Side-chain substitutions in a minibinder for a fungal Cyanovirin-N domain

The target is a Cyanovirin-N domain-containing protein from Rhizoctonia solani.

Target sequence: MPDLRSFDTCQNMRIKQYNWLVATTTTHSGQEAESEIDLNEFIGMGGVKAYWGGRNLSLFSTHLRMDGTVLQFTMVKMSGPKYDPIIEYEDGSINLKEHIWVDHEGKLVYVS

Starting binder sequence: HVEIDVFAFREREDRPMVGIQAEDEPIPIHVLPGQTNVLEYTLPRSGVAFEVRARLAEVEGRPAVEVTTRQGDEERPETFYLD

All structures and outcomes here are computed predictions, not measurements, and real binding may differ.

Binder R12, in the first strand, only grazes target Y89. What does R12Y do?

Prediction: The modelled interaction stays about the same. The tyrosine rests against target Y89, and binder F9 gains contact with target M78, but neither brings a clear benefit. The starting design remains the running best.

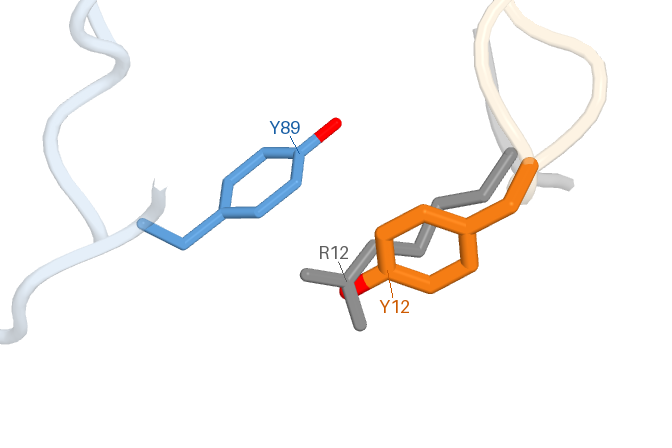
R12Y beside target Y89, with the old side chain gray, the new one orange and target residues blue. Here and below, any dashes link polar atoms that lie close in one sampled model; the description keeps to bonds found in a majority of the models.

Binder V38, in the fourth strand, brushes target N56 and L59. How does V38L fare?

Prediction: There is little change in the modelled interaction. Leucine, though longer, makes the same faint contacts, and valine is kept.

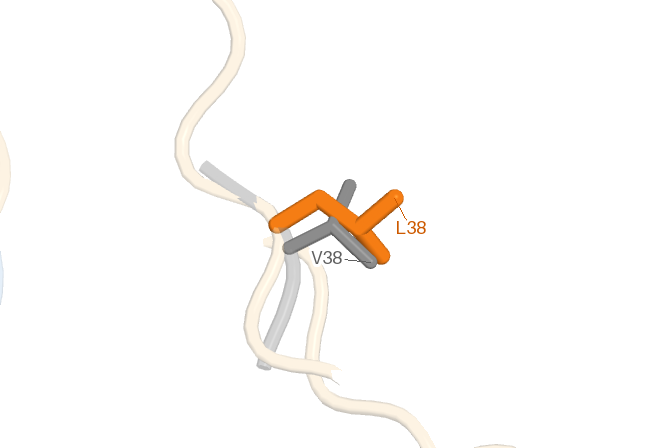
V38L, with no target residue near enough to be drawn.

Binder P28, in the third strand, lies against target V76 and M78. What happens with P28D?

Prediction: The modelled interaction gets much weaker, and the mutant cannot be placed reliably on the target. A charged carboxylate probably suits this nonpolar patch poorly, and losing proline may also loosen the backbone. Proline stays.

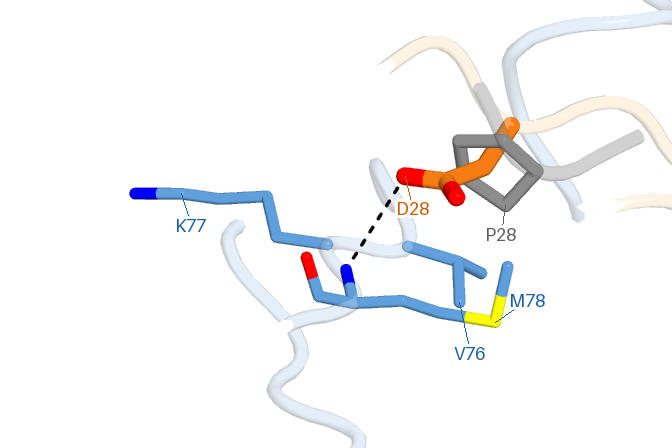
P28D with target V76, K77 and M78.

Binder F9, in the first strand, contacts target P85 and I87. What follows from F9Y?

Prediction: The modelled interaction is essentially unchanged. Tyrosine keeps those contacts and reaches target M78. Meanwhile binder F7 loses target Y83 and P85, and binder H30 loses its hydrogen bond to the target S61 backbone. The hydroxyl seems tolerated but offers no net gain, so F9 is retained.

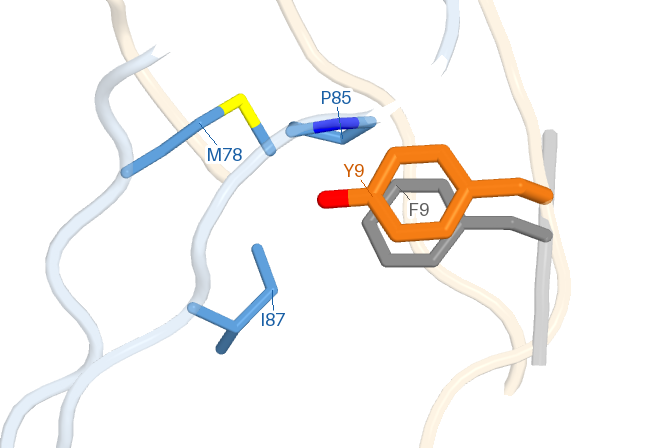
F9Y with target M78, P85 and I87.

What does P28R do to the running best, where the binder's proline meets target V76 and M78?

Prediction: A much weaker modelled interaction results, again without a dependable binding arrangement. Since both charges fare badly, the likely need is for proline's compact nonpolar ring, its backbone constraint, or both. The substitution is dropped.

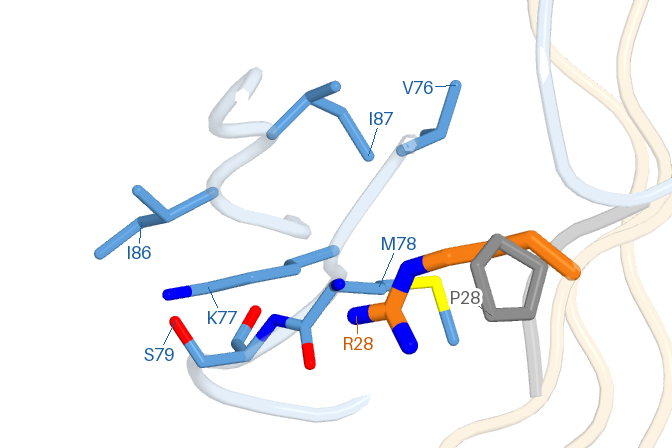
P28R laid onto the earlier design's pose, with target residues including V76, K77, M78 and I87.

Binder F7, in the first strand, touches target M78, Y83 and P85. How does F7L compare?

Prediction: The modelled interaction holds roughly level. Leucine keeps only target Y83, and binder H30 loses its bond to the target S61 backbone. The ring's wider reach appears dispensable, but with nothing gained, F7 stays.

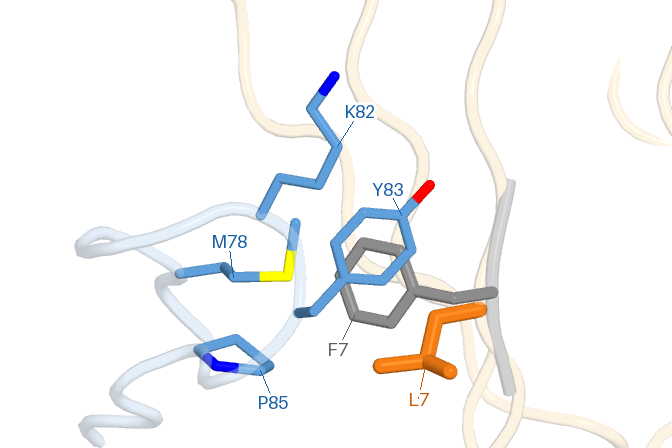
F7L with target M78, K82, Y83 and P85.

Binder H30, in the third strand, forms a backbone-to-backbone hydrogen bond with target L59, bonds to the target S61 backbone, and lies against S61 and V76. What does H30W change?

Prediction: The strength of the modelled interaction hardly moves. Tryptophan preserves these contacts and adds target T62, while binder F9 picks up target M78. A larger ring apparently fits without helping, and it is not adopted.

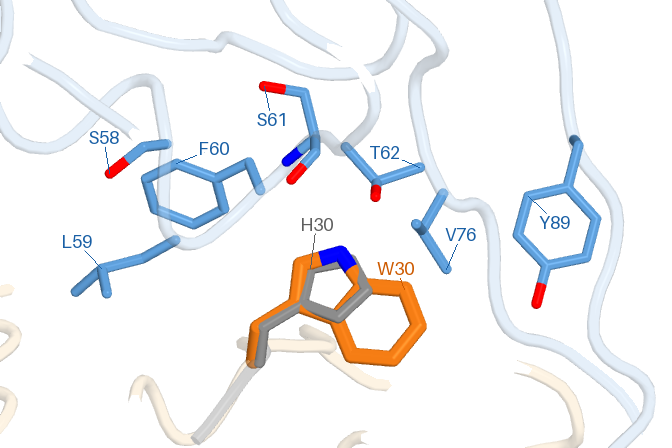
H30W with target residues including L59, S61, T62 and V76.

Binder Q35 sits in a loop and has no lasting contact with the target. What comes of Q35R?

Prediction: The modelled interaction gets stronger. Arginine forms hydrogen bonds to the backbone of target Q17 and to target N19. Its length and hydrogen-donating tip probably let it engage polar groups that glutamine misses. This mutant becomes the running best.

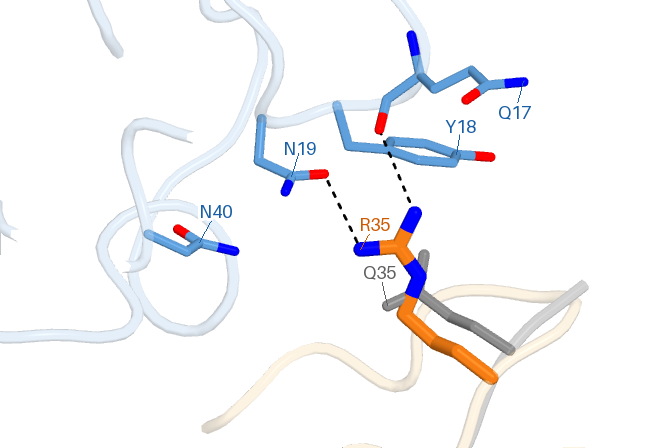
Q35R with target Q17, Y18, N19 and N40.

Binder I29, in the third strand, sits against L59 and F60 in a target helix. What is the effect of I29A?

Prediction: This mutant has a weaker modelled interaction than the running best. Alanine still touches target L59 but no longer F60, and binder R35 loses its bond to the target Q17 backbone. A methyl group is probably too small to cover this hydrophobic surface. Isoleucine is kept.

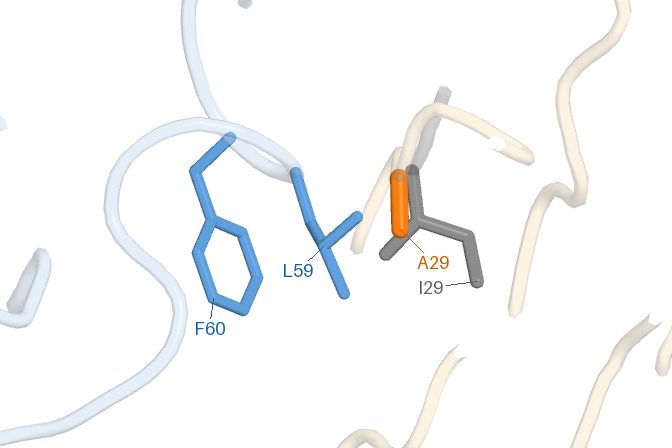
I29A with target L59 and F60.

How does I29Y fare at the same binder position, where isoleucine contacts target L59 and F60?

Prediction: The modelled interaction becomes far weaker. Tyrosine still touches both residues, so the contacts alone do not explain the loss. Taken with the alanine mutant, this suggests a site suited to a medium-sized aliphatic side chain. I29 stays.

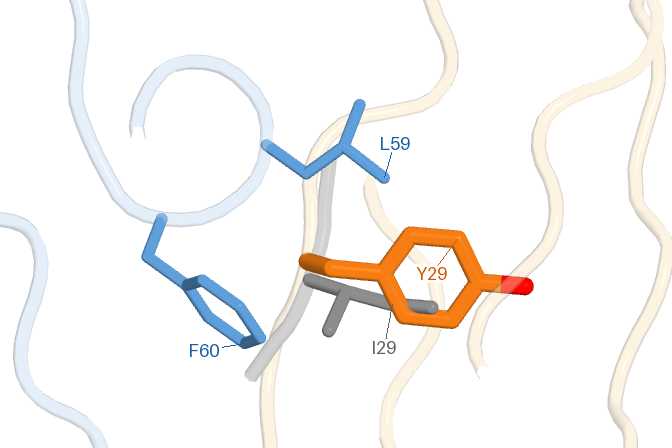
I29Y with target L59 and F60.

Binder V6, in the first strand, makes no persistent contact with the target. What does V6E do?

Prediction: The modelled interaction weakens. Glutamate does not engage the target either, so contacts offer no explanation. Valine favors strands and may support the binder's own fold. It is retained.

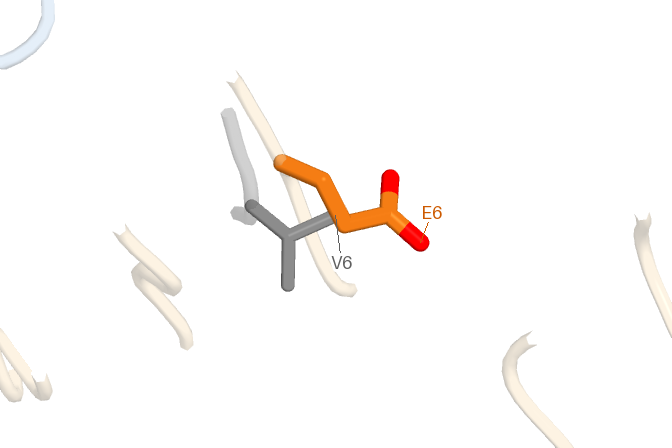
V6E, with no target residue close enough to be drawn.

Binder G19, in the second strand, makes only glancing contact with target M78. What happens with G19R?

Prediction: The modelled interaction comes out about even. Arginine lies against target M78 and K82, but binder F7 loses target M78 and P85, and binder F9 loses target I87. The new contacts may simply replace the old ones, and glycine stays.

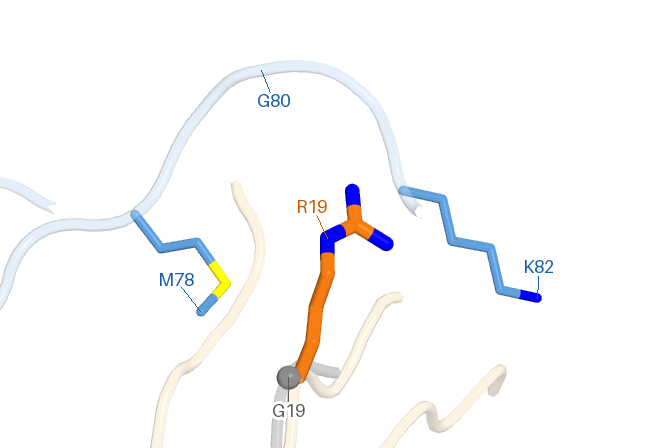
G19R with target M78, G80 and K82.

Binder H30 hydrogen-bonds to the backbones of target L59 and S61 and rests against S61 and V76. How does H30L compare?

Prediction: Here the modelled interaction strengthens. Leucine keeps the backbone bond with target L59, gives up the bond to S61, and nestles among L59, S61, T62 and V76. Binder M17 gains target I87, while binder L32 loses target L59. Tryptophan also reached T62 without benefit, so leucine's nonpolar, branched shape probably matters more than added bulk. H30L joins Q35R in the running best.

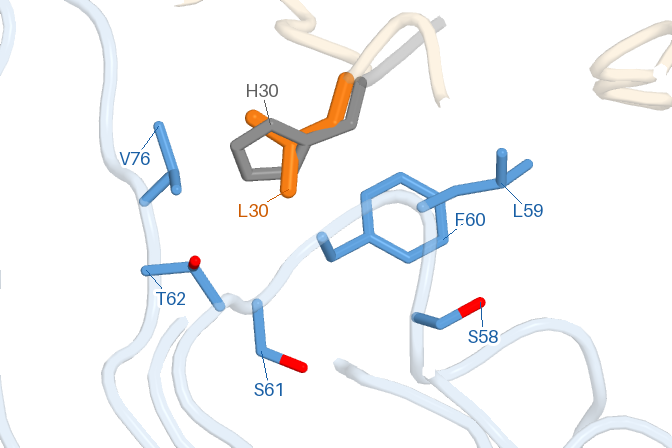
H30L with target residues including L59, S61, T62 and V76.

In the running best, binder R35 bonds to the target Q17 backbone and N19, and leans on Y18. What follows from R35A?

Prediction: The modelled interaction gets weaker. Alanine holds none of these contacts, and binder E11 no longer rests against target Y89. Both alanine and glutamine fall short of arginine, supporting the idea that its reach and hydrogen bonds matter. R35 is kept.

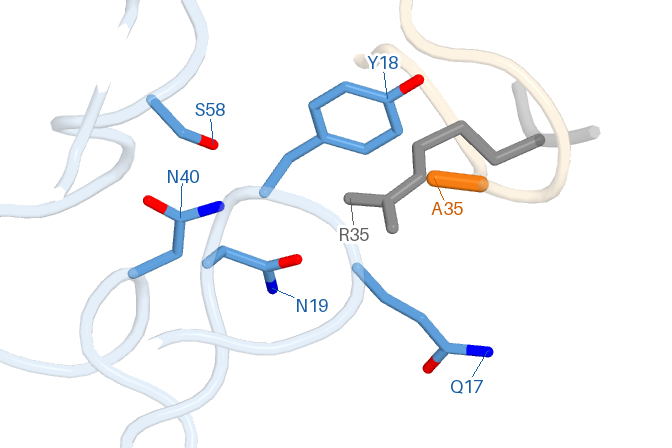
R35A with target residues including Q17, Y18 and N19.

The ring of binder F9 rests on target P85 and I87. What is the effect of F9M?

Prediction: The result is a weaker modelled interaction, although methionine touches the same residues. Binder E11 loses target I87, binder M17 loses target V76, and binder R35 loses its bond to the target Q17 backbone. New contacts from binder R15 to target Y18 and from the binder V38 backbone to target N56 do not compensate. Since tyrosine is tolerated, a rigid aromatic ring may steady this region better than a flexible chain. F9 stays.

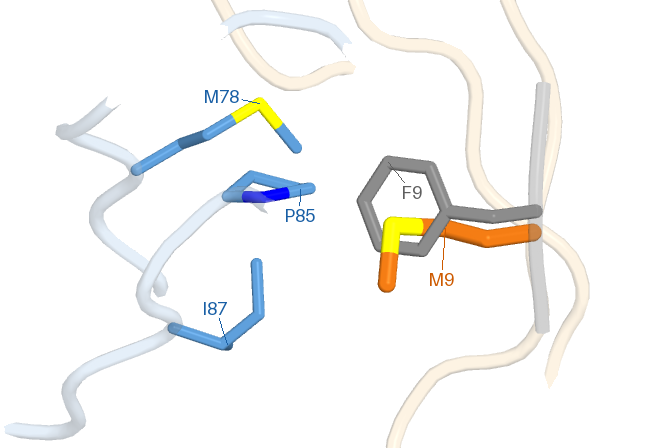
F9M with target M78, P85 and I87.

Binder R15, in the second strand, hydrogen-bonds to target T62. What does R15K change?

Prediction: The modelled interaction is much as before. Lysine loses that bond and only skims target H63 and Y89, suggesting that the bond contributes little. Arginine remains.

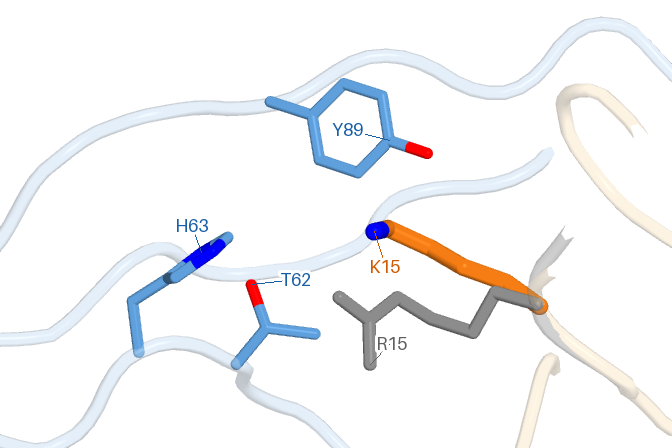
R15K with target T62, H63 and Y89.

Binder L32, in a loop, lies against target Y18. How does L32R fare?

Prediction: The modelled interaction grows stronger. Arginine keeps the contact with target Y18 and adds hydrogen bonds to the backbones of target S58 and S61, while binder R15 gains contact with target Y89. The arginine's hydrocarbon stem probably stands in for leucine while its tip reaches backbone oxygens. The substitution is carried forward.

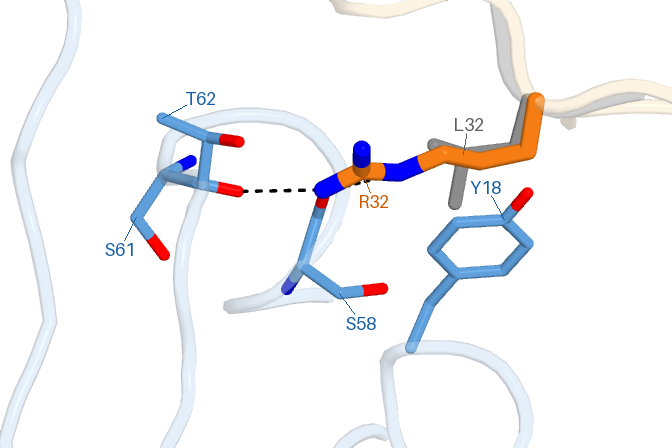
L32R with target Y18, S58, S61 and T62.

The best design overall combines Q35R, H30L and L32R. Its modelled interaction is much stronger than that of the starting design, and its interface is predicted with confidence.

Final binder sequence: HVEIDVFAFREREDRPMVGIQAEDEPIPILVRPGRTNVLEYTLPRSGVAFEVRARLAEVEGRPAVEVTTRQGDEERPETFYLD

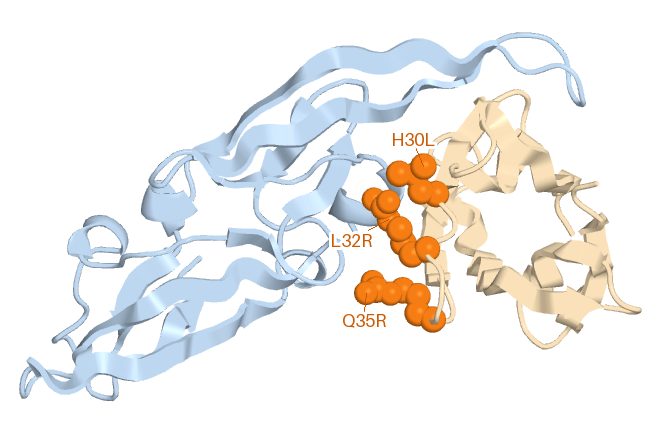
The whole final complex, with the target pale blue, the binder pale orange and the side chains that differ from the start as orange spheres.

For this target, the predictions favor a closely fitted nonpolar center on the binder's third strand. That means proline at 28 against target V76 and M78, isoleucine at 29 against target L59 and F60, and leucine at 30 between target L59 and V76, with its backbone bonded to L59. In the adjoining binder loop, they favor long hydrogen-bond donors: arginine at 32 for the target S58 and S61 backbones, and arginine at 35 for the target Q17 backbone and N19.

On the binder's first strand, an aromatic ring is favored at 9, facing target P85 and I87, while position 7 accepts phenylalanine or leucine. The salt bridge from binder D5 to target K82 and the hydrogen bond from binder E11 to target Y89 appear in both the starting and final models, but neither position is varied, so their importance is untested.

The predictions argue against either charge at binder position 28, alanine or tyrosine at 29, methionine at 9, alanine at 35, and glutamate at 6, even though that position has no lasting target contact. The substitutions tried at binder positions 12, 15, 19 and 38 make little predicted difference, and an added contact does not by itself mean a stronger modelled interaction.